A tyrosine on a helix, with leucines and an isoleucine nearby, marks this site on 4a-hydroxytetrahydrobiopterin dehydratase from Chlorellaceae. The binder is an antibody Fv. Every structure and binding effect here is inferred by computation, not observed.

Target, possibly one domain of the enzyme: MCEQLSGWTVTEDGHGYLRLRQQYRMKSFLKALELCDRIAEVAEAEGHHPDVHVTGWNRLAVELWTHSRHGLTENDYIMAAKIDAIPKDDLLGGKKKKFGDI

Starting antibody: VH: EVQLVESGGGVVQPGGSLRLSCVASGFTISGHLMNWVRQAPGKGLEWVAFVLRENKSIYYAESVRGRFTISRDDSKNTVFLQMDSLRPEDTAIYYCAKLDFGSSDSSSGGYFDHWGQGTLVTVSS VL: QSALTQPASVSGSPGQSITISCTGTTSEVASLNYVSWYQQHPGKAPKAIIFDASKRPSGISNRFSGSKFGNTASLTISGLQAEDEADYYCAAPGKNPGWLFGGGTKVTVL

The predicted pose of the binder on its target:
């Protein structure tokens, strides 16, 4: 609870706009797509949609921002917490080596 | 008129606990990131924690993580800071501050647009 | 040690312009495009004077201006007045999603 946002970072894109970014190591490419589907359900219900990126076959990056503001608003922090609340342990990779060691 | 009024400061021994309150008036805290920022005597400002929703969207500075708990009760328009395992270095004036992302159509990273007058916490034997 | 570095003090005479620097590290600061500046008189709460690097909240004199170049933000006070004597802090969003404050700059009006 007190660490809902501890896995998120604030990053700046190439235009100087801020994003909230989270990254997950997934069990497989199909599990990454399944988490995208779970995120999509929350995003549709909230009317607030993240950018999602699946790279390296098993890494899912999620970026939150508010288009009309070209950056962060309270809605991005609300969505970050809602994404953290999605059950995903069955989809996440185990305690494997860090990225680049696999 | 927007006001933030902190209370609950006092003198406590190391290892003790205190609970701070911040009552807002002139706006509703619902939908805003509410923060605690502290200032040790003769020192600069240090961000402590924020909370956006009851039990959600919370983040702590590393120096207080695991010892402090921020919370809010939107029905009372009040923010709290439960401080446990207090140390002498926690001695400070504790300010409640509202974060605003601005009202313009351009990007904003947020800034602290309203501050309370602070409540003093002294941790000494 | 602060992720945002400010000079400890700056002084000037009435009517002059002074500039306070705020230099951030790329490892801890999310962006200086969104730096904010706070004025604090002794015994008082901080008051926002600049946000988003260069914007002024309503009611703040246009003698206060802000800019950013590279990893350094600057606060300029033109037409320095006695009441400008205070401590000044920069702040910026951190990469870890809290906020970072500079160590503060004491402005003295001679």
């Amino acid at each position: 609870m007190c660490e809902q946002l501890s896995g998120w970072t604030v990053t700046e894109d190439g235009h100087g706009y801020l994003r909230l970014r989270q990254q997950y190591r997934m069990k497989s490419f199909l599990k990454a797509l399944e988490l995208c589907d779970r995120i999509a359900e929350v995003a549709e219900a909230e009317g607030h949609h993240p950018d999602v990126h699946v790279t390296g076959w098993n890494r899912l990056a999620v970026e939150l921002w508010t288009h009309s503001r070209h950056g962060l608003t309270e809605n991005d922090y609300i969505m970050a917490a809602k994404i953290d609340a999605i059950p995903k342990d069955d989809l996440l990779g185990g305690k494997k080596k860090k990225f680049g060691d696999i | 008129e927007v006001q933030l009024v902190e209370s609950g400061g006092g003198v406590v021994q190391p290892g003790g606990s205190l609970r701070l309150s911040c009552v807002a008036s002139g706006f509703t805290i619902s939908g805003h990131l509410m923060n605690w920022v502290r200032q040790a005597p003769g020192k600069g400002l240090e961000w402590v924690a924020f909370v956006l929703r009851e039990n959600k969207s919370i983040y702590y500075a590393e120096s207080v993580r695991g010892r402090f708990t921020i919370s809010r009760d939107d029905s009372k328009n009040t923010v709290f800071l439960q401080m446990d395992s207090l140390r002498p270095e926690d001695t400070a004036i504790y300010y409640c501050a509202k974060l605003d992302f601005g009202s313009s159509d351009s990007s904003s990273g947020g800034y602290f647009d309203h501050w309370g007058q602070g409540t003093l916490v002294t941790v000494s034997s | 040690q602060s992720a945002l570095t400010q000079p400890a003090s700056v002084s000037g005479s009435p009517g002059q312009s002074i500039t306070i620097s705020c230099t951030g590290t790329t490892s801890e600061v999310a962006s200086l495009n969104y730096v904010s500046w706070y004025q604090q008189h002794p015994g008082k709460a901080p008051k926002a004077i600049i946000f988003d690097a260069s914007k002024r909240p309503s009611g703040i004199s246009n003698r206060f201006s802000g800019s950013k170049f590279g990893n350094t933000a600057s606060l300029t006070i033109s037409g320095l007045q006695a009441e400008d004597e205070a401590d000044y802090y920069c702040a910026a969003p951190g990469k870890n999603p809290g906020w970072l404050f500079g160590g503060g700059t004491k402005v003295t009006v001679l």

Numbering runs sequentially along each chain, not by an antibody scheme. Each variant is made from the reference, the best design so far, and replaces it only if predicted to be better.

## Light-chain Pro97→Arg

What is the binding consequence of the light-chain Pro97→Arg variant?

Prediction: Greatly reduced binding. Pro97, in CDR-L3, rests against the target's Trp8. With arginine, the complex cannot be modelled reliably. A long, charged side chain is probably a poor substitute for a compact ring beside tryptophan.

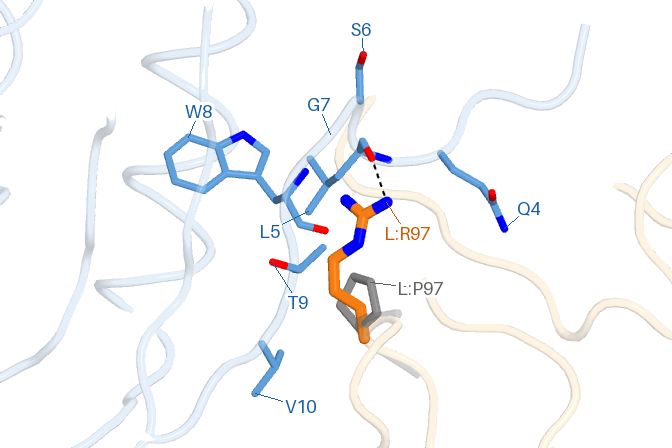
Light-chain Pro97→Arg near target Leu5 and Trp8, with the old side chain gray, the new one orange and target residues blue. In every panel, a dashed line is a polar contact in that particular model; a bond that most other predictions lack is treated as absent in the text.

## Heavy-chain Leu52→Tyr

What affinity change is expected for heavy-chain Leu52→Tyr?

Prediction: None to speak of. Leu52, in CDR-H2, lies against target Glu74, Tyr77 and Ile78. Tyrosine loses Tyr77 but keeps the others, while heavy-chain Lys56 reaches Ile78 and the heavy-chain Ser104 backbone hydrogen-bonds to target Arg69. These changes may cancel, and leucine stays.

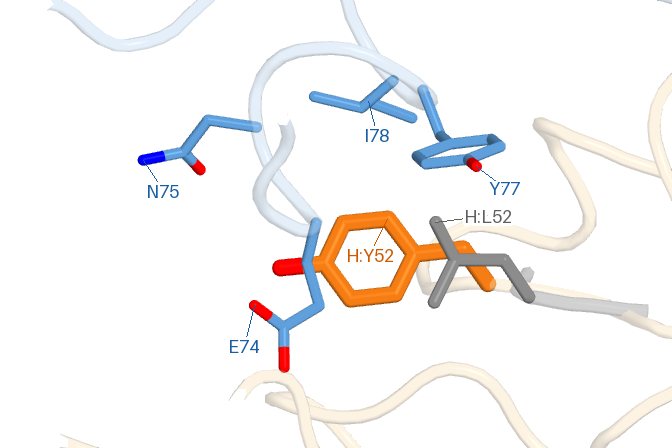
Heavy-chain Leu52→Tyr with target Glu74, Tyr77 and Ile78.

## Heavy-chain Ser107→Asn

What does heavy-chain Ser107→Asn do to affinity?

Prediction: Nothing meaningful. This CDR-H3 serine touches target Tyr17 and hydrogen-bonds to the His70 backbone. Asparagine contacts both residues, but its hydrogen bond runs backbone to backbone with Arg69. Contacts also form elsewhere, yet either small polar residue seems adequate, and serine remains.

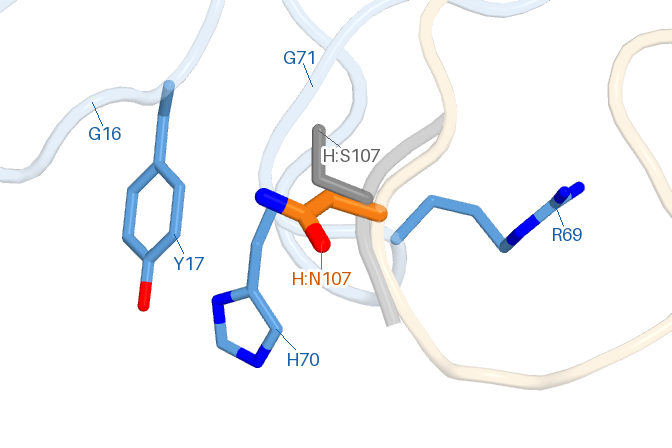
Heavy-chain Ser107→Asn with target Tyr17, Arg69 and His70.

## Light-chain Pro97→Phe

How does light-chain Pro97→Phe affect binding?

Prediction: Reduced binding. Phenylalanine could in principle stack on target Trp8, where proline sits, but no dependable pose emerges. Since arginine also fares poorly, proline's small size or its constraint on the backbone may matter more than hydrophobicity alone.

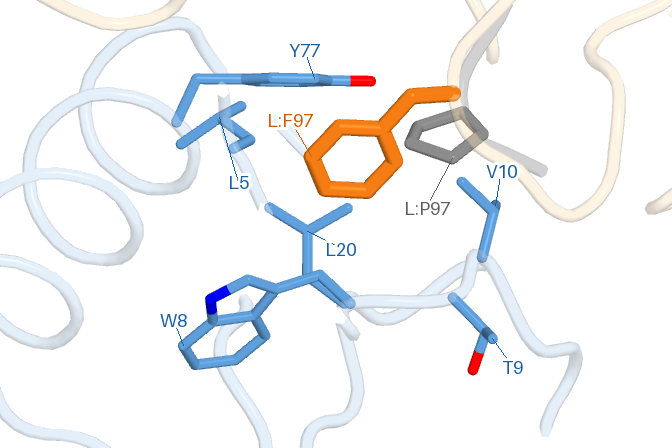
Light-chain Pro97→Phe with target Leu5, Trp8 and Val10.

## Light-chain Ala30→Met

What is the expected affinity change for light-chain Ala30→Met?

Prediction: A large decrease. Ala30, in CDR-L1, sits against Val10 on a target strand. Methionine leaves the binding geometry uncertain, perhaps because a gap that suits a methyl group cannot take a longer chain.

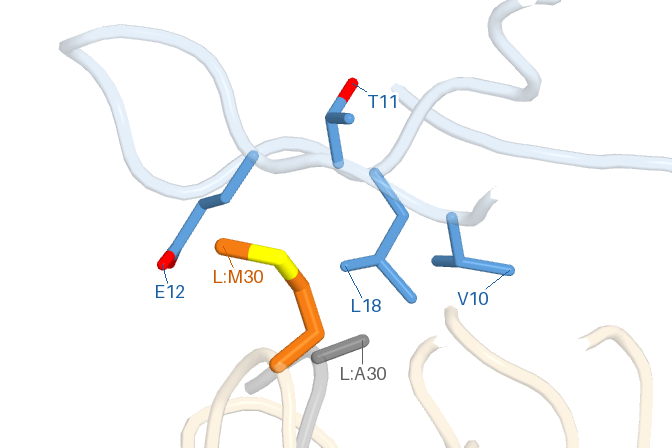
Light-chain Ala30→Met with target Val10, Glu12 and Leu18.

## Heavy-chain Ser57→Asn

What does heavy-chain Ser57→Asn do to affinity for the target?

Prediction: Lowers it sharply. In CDR-H2, Ser57 hydrogen-bonds through its backbone to target Gln4 and through its hydroxyl to the Tyr77 backbone. The variant has no trustworthy pose. An amide may be too bulky to replace a hydroxyl so near the helix.

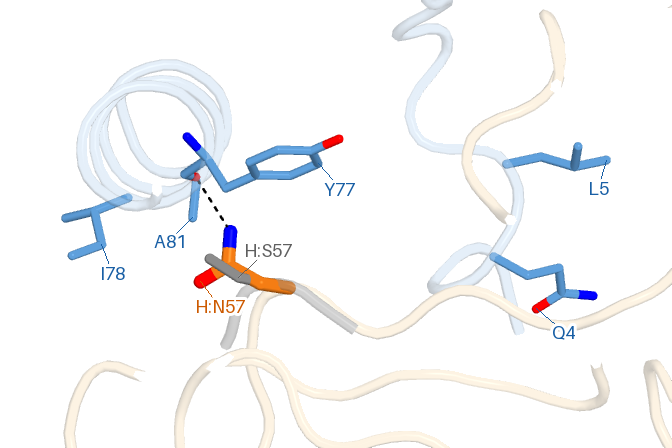
Heavy-chain Ser57→Asn with target Gln4, Tyr77 and Ile78.

## Heavy-chain Ile58→Ala

What follows for binding from heavy-chain Ile58→Ala?

Prediction: Much weaker binding. Ile58 only grazes target Met1, Gln4 and Leu5, yet with alanine the antibody cannot be placed with confidence. Such light contacts hardly explain this; isoleucine may support the shape of CDR-H2.

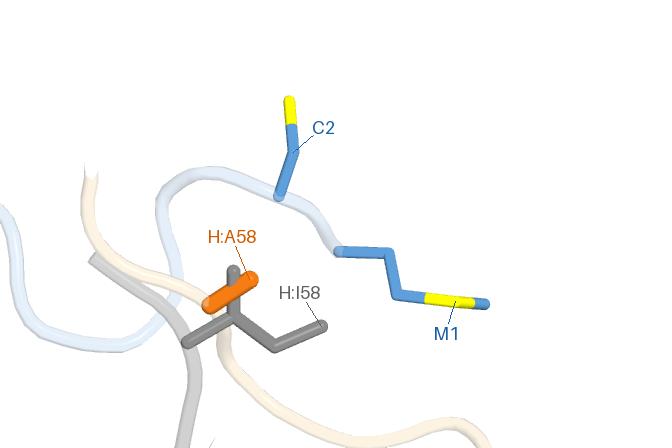
Heavy-chain Ile58→Ala laid onto the earlier design's pose, with target Met1 and Cys2.

## Heavy-chain Gly109→Trp

What affinity change is expected for heavy-chain Gly109→Trp?

Prediction: A steep decrease. Gly109, in CDR-H3, just brushes target Leu18. Tryptophan yields no reliable complex, and may crowd the interface or disfavor a bend that glycine permits.

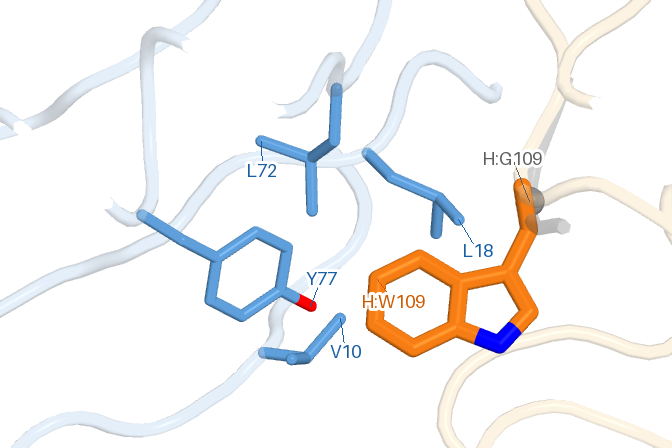
Heavy-chain Gly109→Trp with target Leu18, Leu72 and Tyr77.

## Light-chain Tyr34→Glu

What does light-chain Tyr34→Glu do to affinity?

Prediction: Lowers it greatly. This CDR-L1 tyrosine lies on target Leu18 and hydrogen-bonds to the Gly16 backbone. With glutamate, the pose is uncertain. Losing the ring and bringing negative charge toward target Glu12 could both contribute.

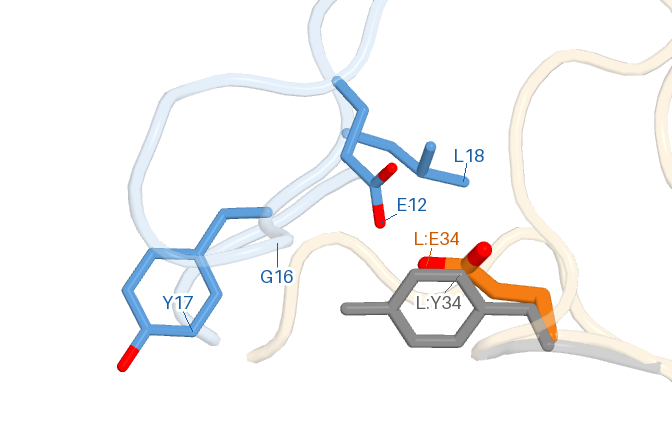
Light-chain Tyr34→Glu laid onto the earlier design's pose, with target Glu12, Gly16 and Leu18.

## Heavy-chain Lys56→Val

What is the binding consequence of heavy-chain Lys56→Val?

Prediction: Enhanced binding. Lys56, in CDR-H2, skims target Gln4 and Ala81, whereas valine settles against Ile78. That nonpolar pairing seems to outweigh losing heavy-chain Leu52's contact with Tyr77 and heavy-chain Ser107's bond to His70. This variant becomes the reference.

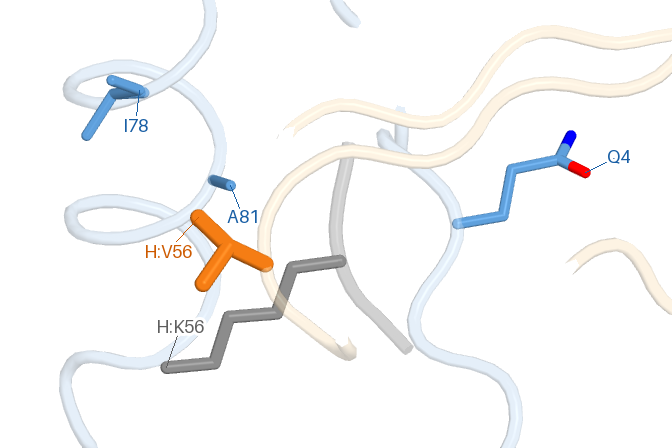
Heavy-chain Lys56→Val with target Gln4, Ile78 and Ala81.

## Light-chain Gly94→Ser

What is the expected affinity change for light-chain Gly94→Ser?

Prediction: An increase. Both residues make only glancing contact with target Val10. Elsewhere, heavy-chain Ile58 gains target Gln4 and heavy-chain Phe50 loses Leu5. The contacts offer no clear explanation, though serine may steady CDR-L3. The edit joins the reference.

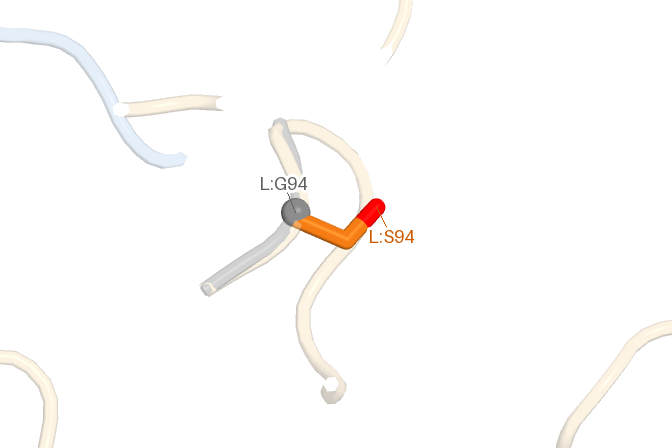
Light-chain Gly94→Ser, with no target residue close enough to be drawn.

## Light-chain Pro93→Leu

What does light-chain Pro93→Leu do to affinity?

Prediction: Lowers it substantially. Pro93, in CDR-L3, scarcely meets target Leu18. Leucine reaches Val10, but heavy-chain Ile58 and Tyr60 lose their packing on target Gln4. Replacing proline may reshape the loop and shift the antibody.

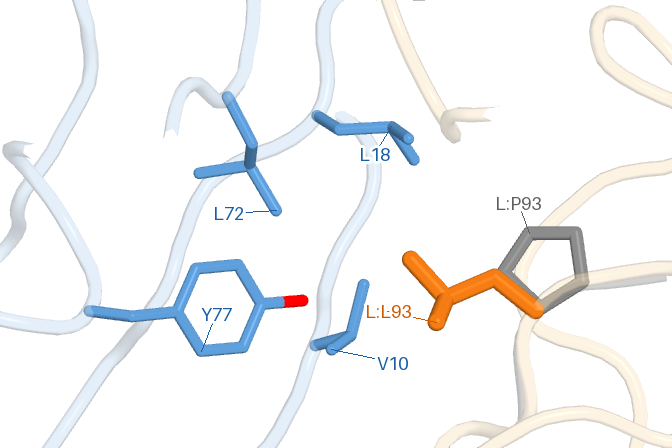
Light-chain Pro93→Leu with target Val10 and Leu18.

## Heavy-chain Asp105→Ser

How does heavy-chain Asp105→Ser affect binding?

Prediction: Enhanced binding. Asp105, in CDR-H3, has no lasting target contact, while serine's backbone hydrogen-bonds to target Arg69. Heavy-chain Phe101 gives up its own bond to Arg69, and heavy-chain Leu33 leaves Tyr77. Removing an unpaired charge may let the loop settle better. The reference takes this edit.

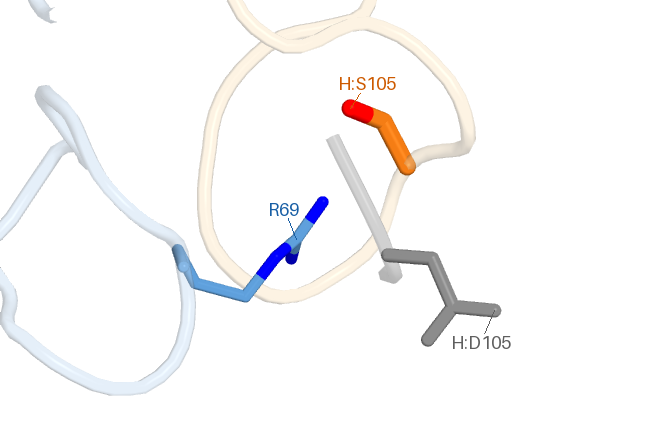
Heavy-chain Asp105→Ser with target Arg69, the old binder laid onto the new pose.

## Light-chain Pro93→Leu with heavy-chain Ser105

What affinity change is expected for light-chain Pro93→Leu in the updated reference?

Prediction: A large decrease. Leucine again swaps a faint touch on target Leu18 for packing on Val10. Heavy-chain contacts rearrange: some form with target Arg69 and Tyr17, those with Gln4 change, and Val56 loses Ile78. The repeated result suggests that proline's shape matters more than an added hydrophobic contact.

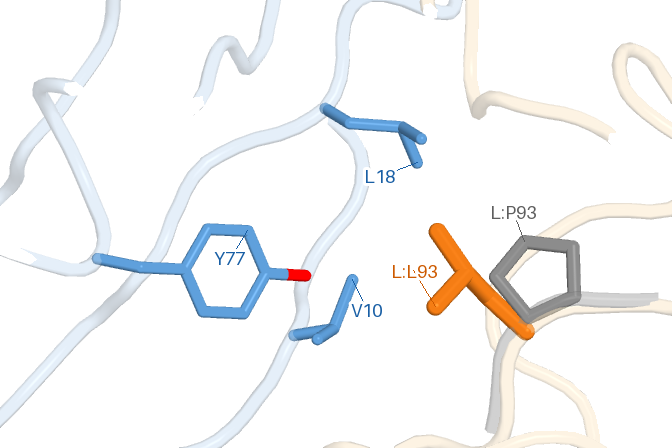
Light-chain Pro93→Leu with target Val10, Leu18 and Tyr77.

## Heavy-chain Ile58→Thr

What does heavy-chain Ile58→Thr do to affinity?

Prediction: Lowers it. By now, Ile58 lies against target Gln4 and shares a backbone hydrogen bond with Leu5. Threonine, though similarly branched, holds neither. Taken with alanine, this suggests that nonpolar bulk helps position the backbone.

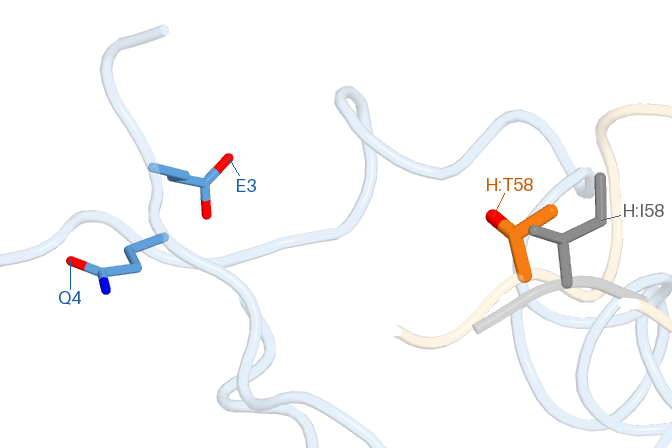
Heavy-chain Ile58→Thr with target Glu3 and Gln4.

## Light-chain Asn33→Gln

What is the binding consequence of light-chain Asn33→Gln?

Prediction: Greatly reduced binding. Asn33, in CDR-L1, hydrogen-bonds to target Glu12. Glutamine instead touches Gly16 and bonds to its backbone. Heavy-chain Tyr60 also loses target Gln4, and heavy-chain Arg53 its salt bridge to Glu46. The longer amide seems to overshoot its partner.

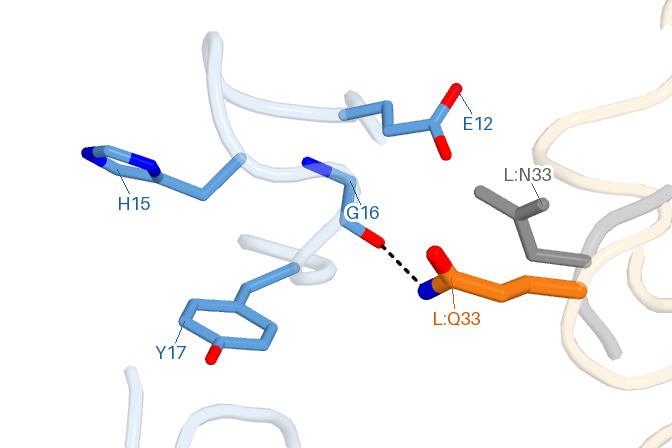
Light-chain Asn33→Gln with target Glu12 and Gly16.

## Heavy-chain Arg53→Gly

What is the expected affinity change for heavy-chain Arg53→Gly?

Prediction: An increase. Arg53, in CDR-H2, forms a salt bridge with target Glu46 and leans on Ile78, but sits near the positive Lys82. Glycine keeps only a trace of the Ile78 contact. Relief from repulsion, or a freer backbone, may outweigh the lost bridge. This variant becomes the reference.

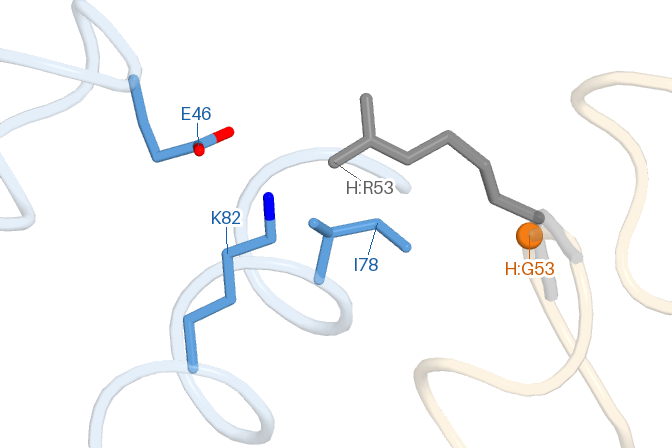
Heavy-chain Arg53→Gly with target Glu46, Ile78 and Lys82.

## What this target wants

The best design carries heavy-chain Arg53→Gly, Lys56→Val and Asp105→Ser, plus light-chain Gly94→Ser. Its interface is modelled confidently, and it is predicted to bind far better than the starting antibody.

Final antibody: VH: EVQLVESGGGVVQPGGSLRLSCVASGFTISGHLMNWVRQAPGKGLEWVAFVLGENVSIYYAESVRGRFTISRDDSKNTVFLQMDSLRPEDTAIYYCAKLDFGSSSSSSGGYFDHWGQGTLVTVSS VL: QSALTQPASVSGSPGQSITISCTGTTSEVASLNYVSWYQQHPGKAPKAIIFDASKRPSGISNRFSGSKFGNTASLTISGLQAEDEADYYCAAPSKNPGWLFGGGTKVTVL

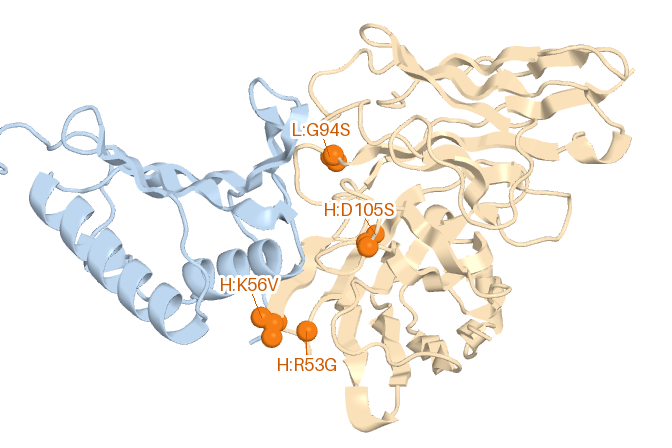
The final complex, target pale blue and binder pale orange, with side chains that differ from the start as orange spheres.

The predictions favor aromatic and nonpolar cover for the target's Tyr77 and Ile78, supplied by heavy-chain Phe50, Leu52, Val56 and Phe101, with the small Ser57 hydroxyl reaching the helix backbone. Heavy-chain Ile58, Tyr59 and Tyr60 hold the stretch around target Gln4 and Leu5, and position 58 prefers isoleucine to smaller residues. Target Arg69 is met by the backbone of heavy-chain Gly102 and Ser103.

On the light chain, the predictions favor a small Ala30 against target Val10, the short polar Ser31 and Asn33 at Glu12, and Tyr34 spanning Gly16 and Leu18. The Lys95 backbone pairs with target Val10, and serine is preferred to glycine at 94.

They argue against replacing light-chain Pro93 or Pro97, lengthening light-chain Asn33, or adding bulk at light-chain 30 or heavy-chain 57 and 109. They also favor uncharged residues at heavy-chain 53, 56 and 105, even at the price of a salt bridge.